# Nanobody substitutions against glycerate kinase

Our target is glycerate kinase: MTEKQATLLADIVKAKLDFVEEMDDLMSLNRSGKLSNKIFLFNLRTKRDLLSEKIEALKKSSGLTYLELIEIGH

Our starting nanobody, numbered sequentially along its chain: QVQLVESGGGMVQPGGSLRLSCAASGFTVSDYDMSWVRRAPGKGPEWVSTINSYGNTTYYADSVKGRFTISRDNAKNTLYLQMNSLKPEDTALYYCARNLLIYGPPEYFRHWGQGTQVTVSS

Predicted complex (target, then binder):
């Protein structure tokens, strides 16, 4: 695995972990009644979509070829 | 691994100015809506200002409009609050925070720092 591939994977993992932490916070607020189901679902879906956009942007800015991305499962 | 470190507080006379800084690590400040929140003695947290991640739109509590300016420096990964025309009622511990909600009540934040004290007295 090249240095560029390792950097991309680390950045993706960091983005996913941050998303998971925010999802946990949203779920806690929803379960406690502080956040309605409507607002909870809107934020969850929007943050999920933004995560996908961030991952695609990271892939594009990585400078990796199609084959190099496939090698690391992306 | 996320850290927010506030600085720039101090003691000033009414009518004075201070500039607060918030150095972020572990994430990119410009990717998030970011806020300043303050806690006055004996009171709960009060939202002060937010800067939007997408258009750099800024929002202010009525109590600070026209006096405070939120900004950020992406190269330094740092958030700022310029406070002018300070009043005794601005005395508080100031925190920077990363907004949790994209849409909905603005009072839900994540913060990691100890805050920086601002004291306005004659």
């Amino acid at each position: 695995m090249t240095e560029k591939q390792a950097t991309l994977l680390a950045d993706i993992v960091k983005a996913k972990l941050d998303f998971v932490e925010e999802m946990d916070d949203l779920m806690s607020l929803n379960r406690s009644g502080k956040l309605s189901n409507k607002i909870f679902l809107f934020n969850l879906r929007t943050k999920r979509d933004l995560l996908s956009e961030k991952i695609e942007a990271l892939k594009k800015s990585s400078g990796l070829t199609y084959l190099e991305l496939i090698e690391i499962g992306h | 691994q996320v850290q927010l470190v506030e600085s720039g507080g101090g003691m000033v006379q009414p009518g004075g100015s201070l500039r607060l800084s918030c150095a972020a690590s572990g994430f990119t400040v410009s990717d998030y809506d970011m806020s300043w929140v303050r806690r006055a003695p004996g009171k709960g947290p009060e939202w002060v200002s937010t800067i939007n991640s997408y258009g750099n739109t800024t929002y202010y509590a009525d109590s600070v409009k026209g006096r405070f300016t939120i900004s950020r420096d992406n190269a330094k990964n740092t958030l700022y609050l310029q406070m002018n025309s300070l009043k005794p009622e601005d005395t508080a511990l100031y925190y920077c925070a990363r907004n949790l909600l994209i849409y909905g009540p603005p009072e839900y934040f994540r913060h990691w720092g100890q805050g920086t004290q601002v004291t306005v007295s004659s």

All structures and effects on binding here are computed predictions, not measurements.

## V to F at position 29, D to Y at position 31

The thing to know about these CDR1 substitutions is that together they strengthen the predicted interaction. Binder residue 31 trades a salt bridge with target K54 for packing against target L50 and a hydrogen bond to target E53. Position 29 has no stable contact before or after. We can't divide the credit, and both enter the running best.

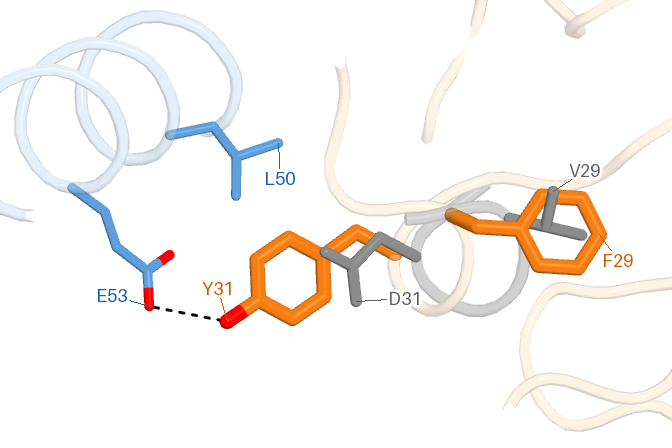
D to Y at 31 and V to F at 29, with the old binder overlaid on the new pose: old side chains gray, new ones orange, target L50 and E53 blue. Throughout, dashed lines are the polar contacts of just the one model drawn; only those that persist from model to model count as bonds in the text.

## Y to F at position 32, Y to S at position 108

With this pair, the binder's predicted hold loosens sharply. Binder Y32 only grazes the target, while Y108 rests against target L29. The variant cannot be placed reliably, and either the lost hydroxyl at 32 or the lost ring at 108 could be responsible. Both tyrosines stay.

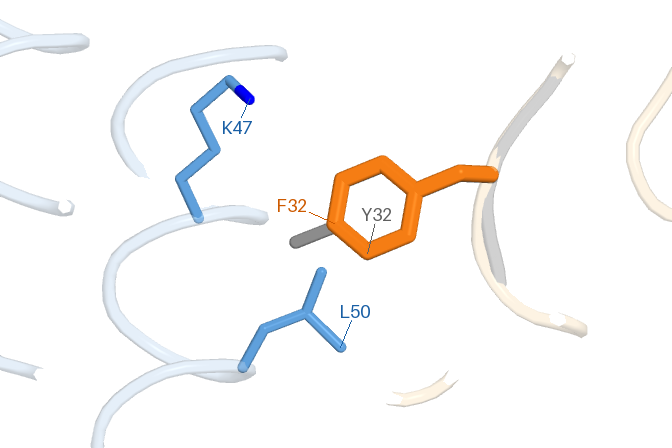
Y to F at 32, overlaid on the earlier pose, with target K47 and L50.

## S to L at position 53

This CDR2 substitution is worth a look, because it improves predicted binding. Neither side chain makes lasting contact with the target, so the effect is presumably indirect. Binder T28 now hydrogen-bonds to target K54, and binder Y32 packs against and hydrogen-bonds to target E22, although some CDR3 contacts disappear. We carry L53 forward.

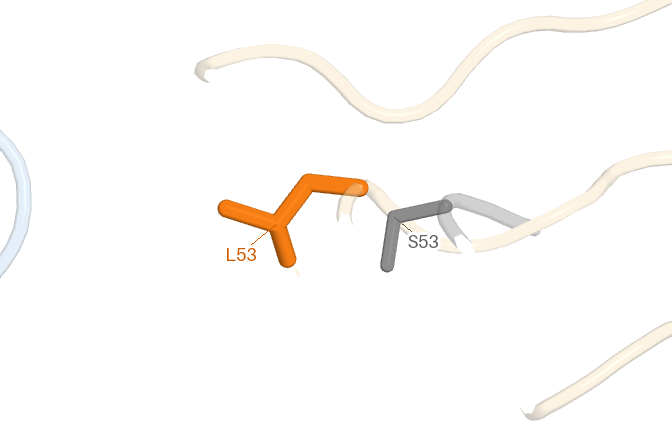
S to L at 53, with no target residue near enough to draw.

## G to E at position 26

With glutamate here in CDR1, predicted binding holds about steady. It forms a salt bridge with target K14 where glycine makes no regular contact, perhaps gaining little over leaving both charges in water. The running best keeps glycine.

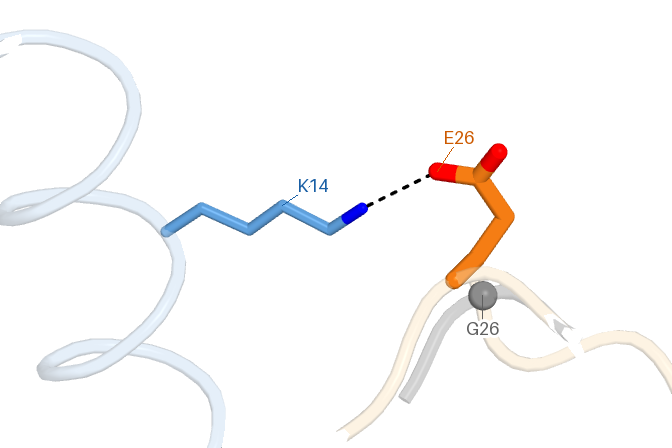
G to E at 26, with target K14.

## R to H at position 110

The thing to know about this CDR3 substitution is that it weakens the modelled interaction. Arginine forms a salt bridge with target D25. Histidine hydrogen-bonds to that residue and adds packing against target E22, but it is mostly uncharged, which probably suits this acidic patch less well. Arginine stays.

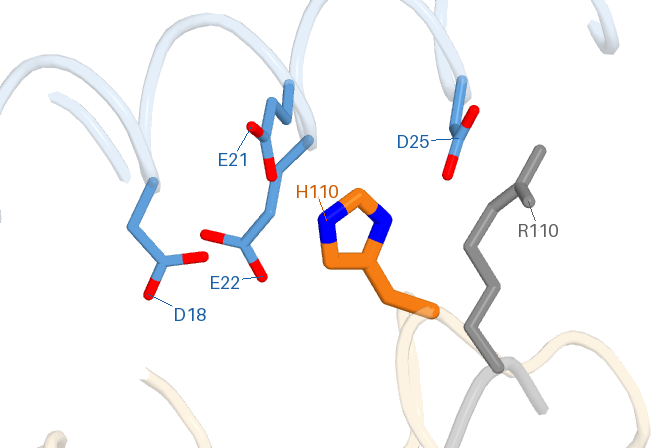
R to H at 110, with target D18, E21, E22 and D25.

## I to Q at position 102

With glutamine at this CDR3 position, the predicted hold loosens. The backbone hydrogen bond to target N43 survives and a hydrogen bond to target K47 appears, so the contacts alone don't explain the loss. Partly burying a polar amide may cost more than it returns. We keep isoleucine.

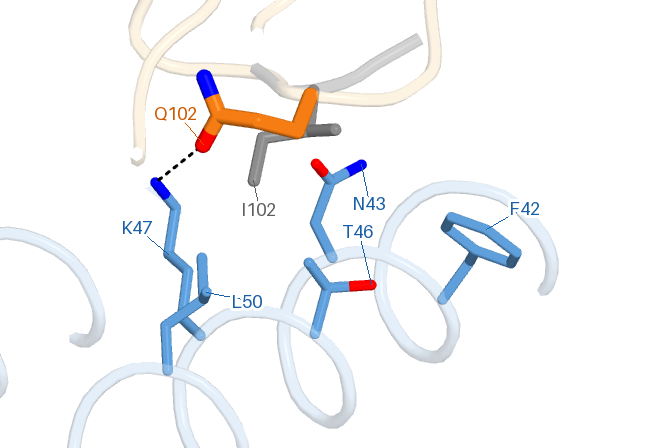
I to Q at 102, with target F42, N43, T46, K47 and L50.

## Y to V at position 31

Valine here is worth a look, because it severely impairs predicted binding. In the running best, tyrosine lies against target L50, E53 and K54 and hydrogen-bonds to that glutamate. Valine, short and nonpolar, sustains none of this. Binder T28 and Y32 also let go of target K54 and E22, suggesting a disturbance across CDR1. Tyrosine stays.

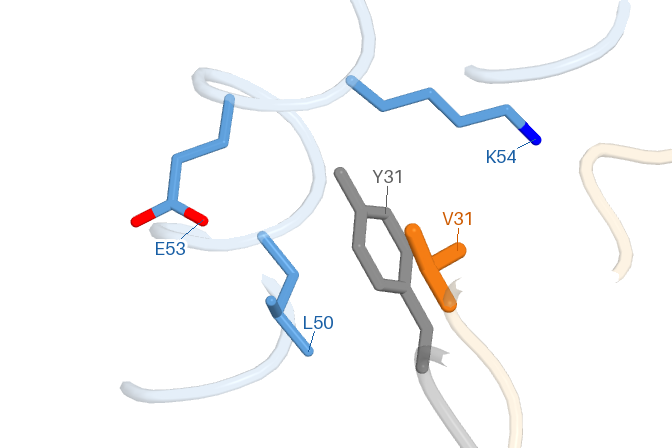
Y to V at 31, with target L50, E53 and K54.

## G to T at position 26, Y to R at position 31

With these substitutions, predicted binding weakens greatly. Position 26 still has no regular partner. Arginine keeps the packing against target L50 and forms a salt bridge with target E53, but loses target K54, while binder Y32 loses target E22. Repulsion from the lysine is plausible, though this round doesn't isolate arginine. Neither substitution is kept.

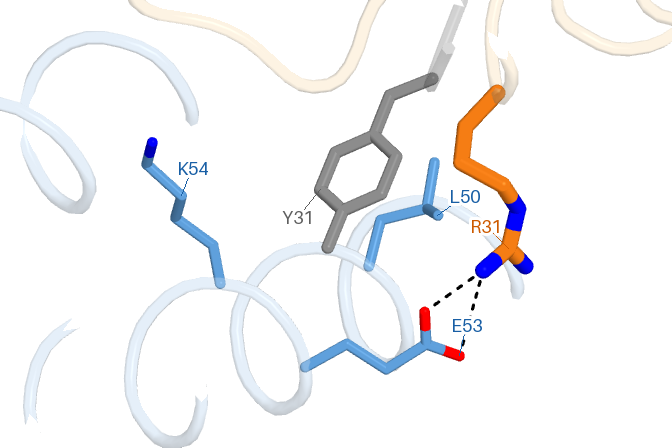
Y to R at 31, with target L50, E53 and K54.

## Y to G at position 103

The thing to know about removing this CDR3 ring is that it strengthens the predicted interaction. Tyrosine's packing against target F42 goes, and binder L101 now meets target I39. Glycine may let the loop settle more comfortably against the helix. It joins the running best.

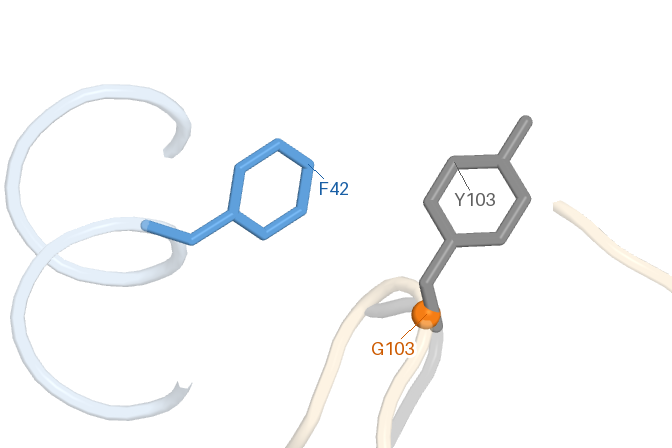
Y to G at 103, with target F42.

## Y to D at position 31

With aspartate back, the predicted hold is essentially unchanged. It gives up tyrosine's contacts with target E53, but still touches target L50 and forms a salt bridge with target K54. These look like comparable ways to engage one patch, which cautions us against crediting tyrosine alone for the first round. The running best keeps Y31.

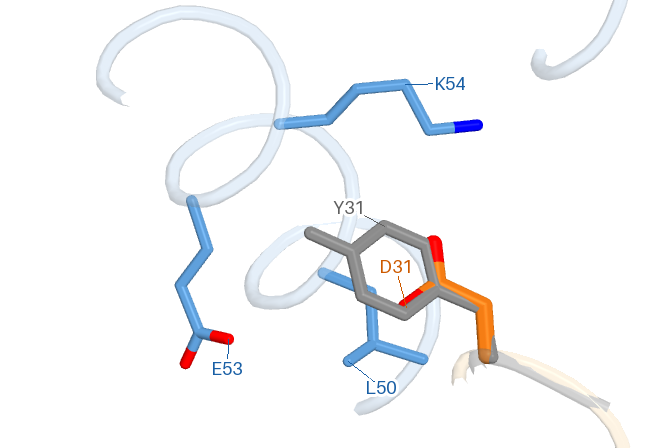
Y to D at 31, with target L50, E53 and K54.

## Y to R at position 32

This substitution is worth a look, because it badly impairs predicted binding. Tyrosine packs against target E22 and hydrogen-bonds to it. Arginine might seem a natural partner for glutamate, but the variant has no dependable modelled position. Perhaps the ring is missed, or nearby target K47 repels the charge. Tyrosine stays.

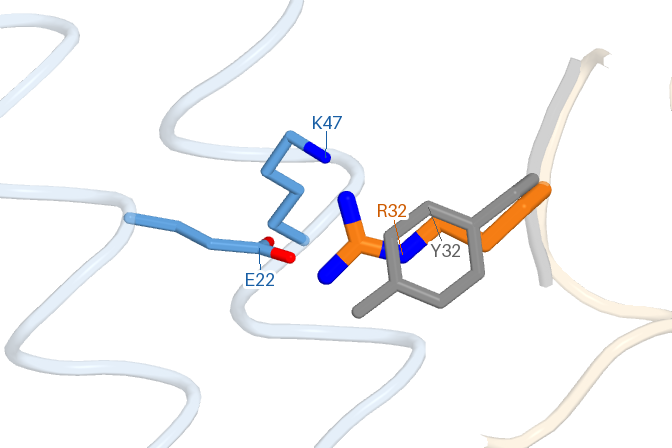
Y to R at 32, overlaid on the earlier pose, with target E22 and K47.

## G to P at position 104

With proline in this CDR3 position, predicted binding improves. Like glycine, it only brushes target I39, but binder I102 now packs against target T46. Proline restricts the backbone, so it may hold the loop in a shape that fits. We carry it forward.

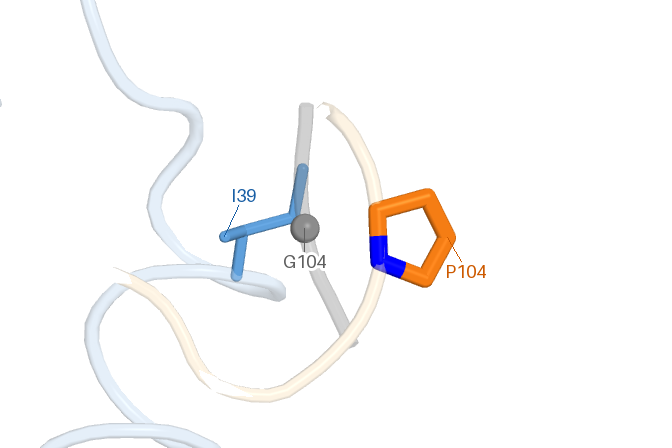
G to P at 104, with target I39.

## L to H at position 100

The thing to know about this CDR3 substitution is that it greatly weakens the computed interaction. Leucine nestles against target E22, D25 and L26, with a backbone hydrogen bond to target K47. The variant's placement is too uncertain to read contacts from, but a polar ring probably fits this spot poorly. Leucine stays.

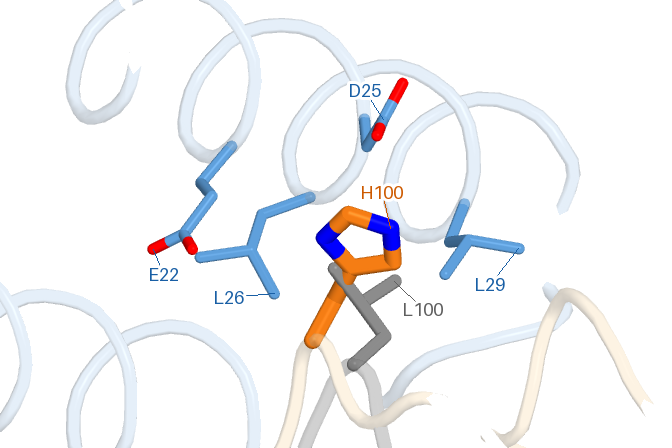
L to H at 100, with target E22, D25, L26 and L29.

## I to V at position 102

With valine, the predicted hold is about the same. It preserves the backbone hydrogen bond to target N43 and the packing against target T46, and also touches target F42. Set beside glutamine, this suggests that nonpolar character matters more than exact size. The running best keeps isoleucine.

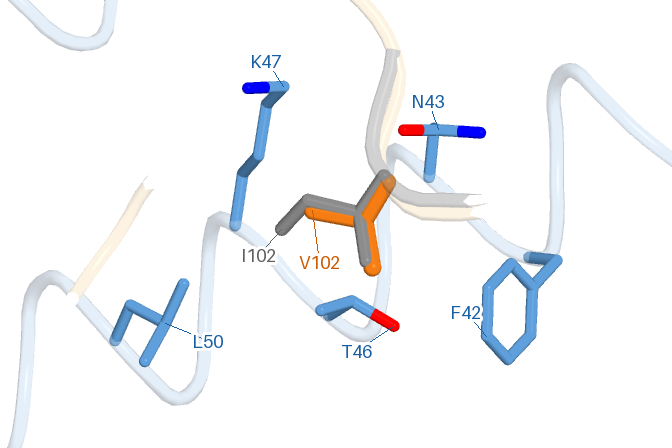
I to V at 102, with target F42, N43, T46, K47 and L50.

## Y to L at position 32

Leucine here is worth a look, because it impairs predicted binding. Lacking tyrosine's ring and hydroxyl, it only skims target E22 and K47. Binder R98 also loses its salt bridge with target E22, and new contacts from binder R110 apparently don't compensate. We keep tyrosine.

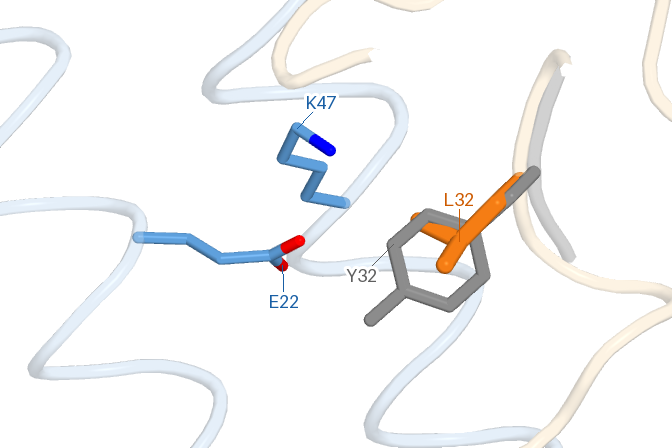
Y to L at 32, with target E22 and K47.

## L to Y at position 100, Y to W at position 108

With both side chains enlarged, predicted binding weakens sharply. In the running best, L100 fits against target E22, D25 and L26, while binder Y108 leans on target L29 and hydrogen-bonds to the backbone of target K34. The variant yields no trustworthy arrangement, so crowding at either position is only a guess. Neither substitution is kept.

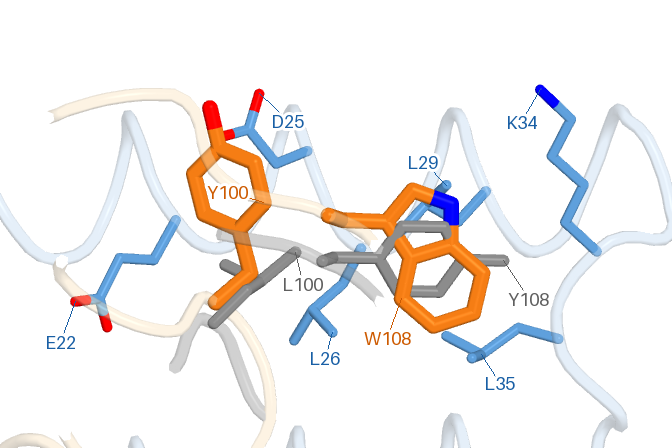
L to Y at 100 and Y to W at 108, with target E22, D25, L26, L29, K34 and L35.

## The resulting design and what the predictions favor

The best design of the series is: QVQLVESGGGMVQPGGSLRLSCAASGFTFSYYDMSWVRRAPGKGPEWVSTINLYGNTTYYADSVKGRFTISRDNAKNTLYLQMNSLKPEDTALYYCARNLLIGPPPEYFRHWGQGTQVTVSS

It carries F29, Y31, L53, G103 and P104, and is predicted to bind far better than the start, with a confidently modelled interface.

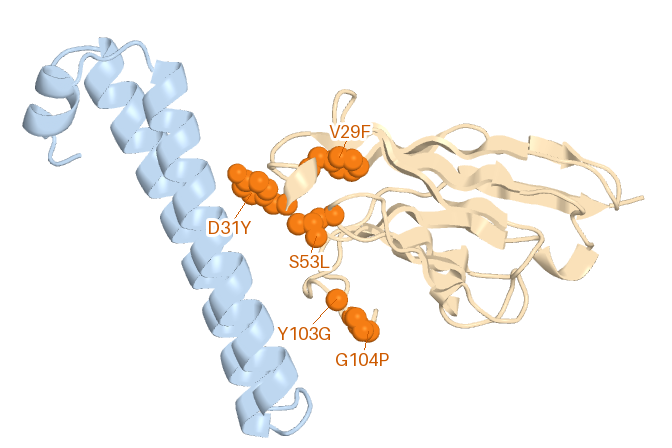
The whole final complex, target pale blue and binder pale orange, with side chains that differ from the start as orange spheres.

So what does this largely helical site want? At the target's acidic E22 and D25, the predictions favor a binder with arginines at 98 and 110 and tyrosine at 32. Alongside, they favor nonpolar CDR3 side chains: leucine at 100 against target L26, leucine at 101 against target L35, and isoleucine or valine at 102 against target T46. Binder Y108 covers target L29. The case for positions 98, 101 and 108 rests on contacts, since none is varied alone.

Near target L50 and K54, binder T28 supplies a hydrogen bond, and either tyrosine or aspartate serves at 31. The predictions also favor binder L53, G103 and P104, which hardly meet the target and may act through loop shape.

They disfavor valine at 31, arginine or leucine at 32, histidine at 100 or 110, and glutamine at 102. Arginine at 31, serine at 108 and larger rings at 100 and 108 are suspect too, though seen only in pairs. An added hydrogen bond or salt bridge is not enough by itself to improve predicted binding here.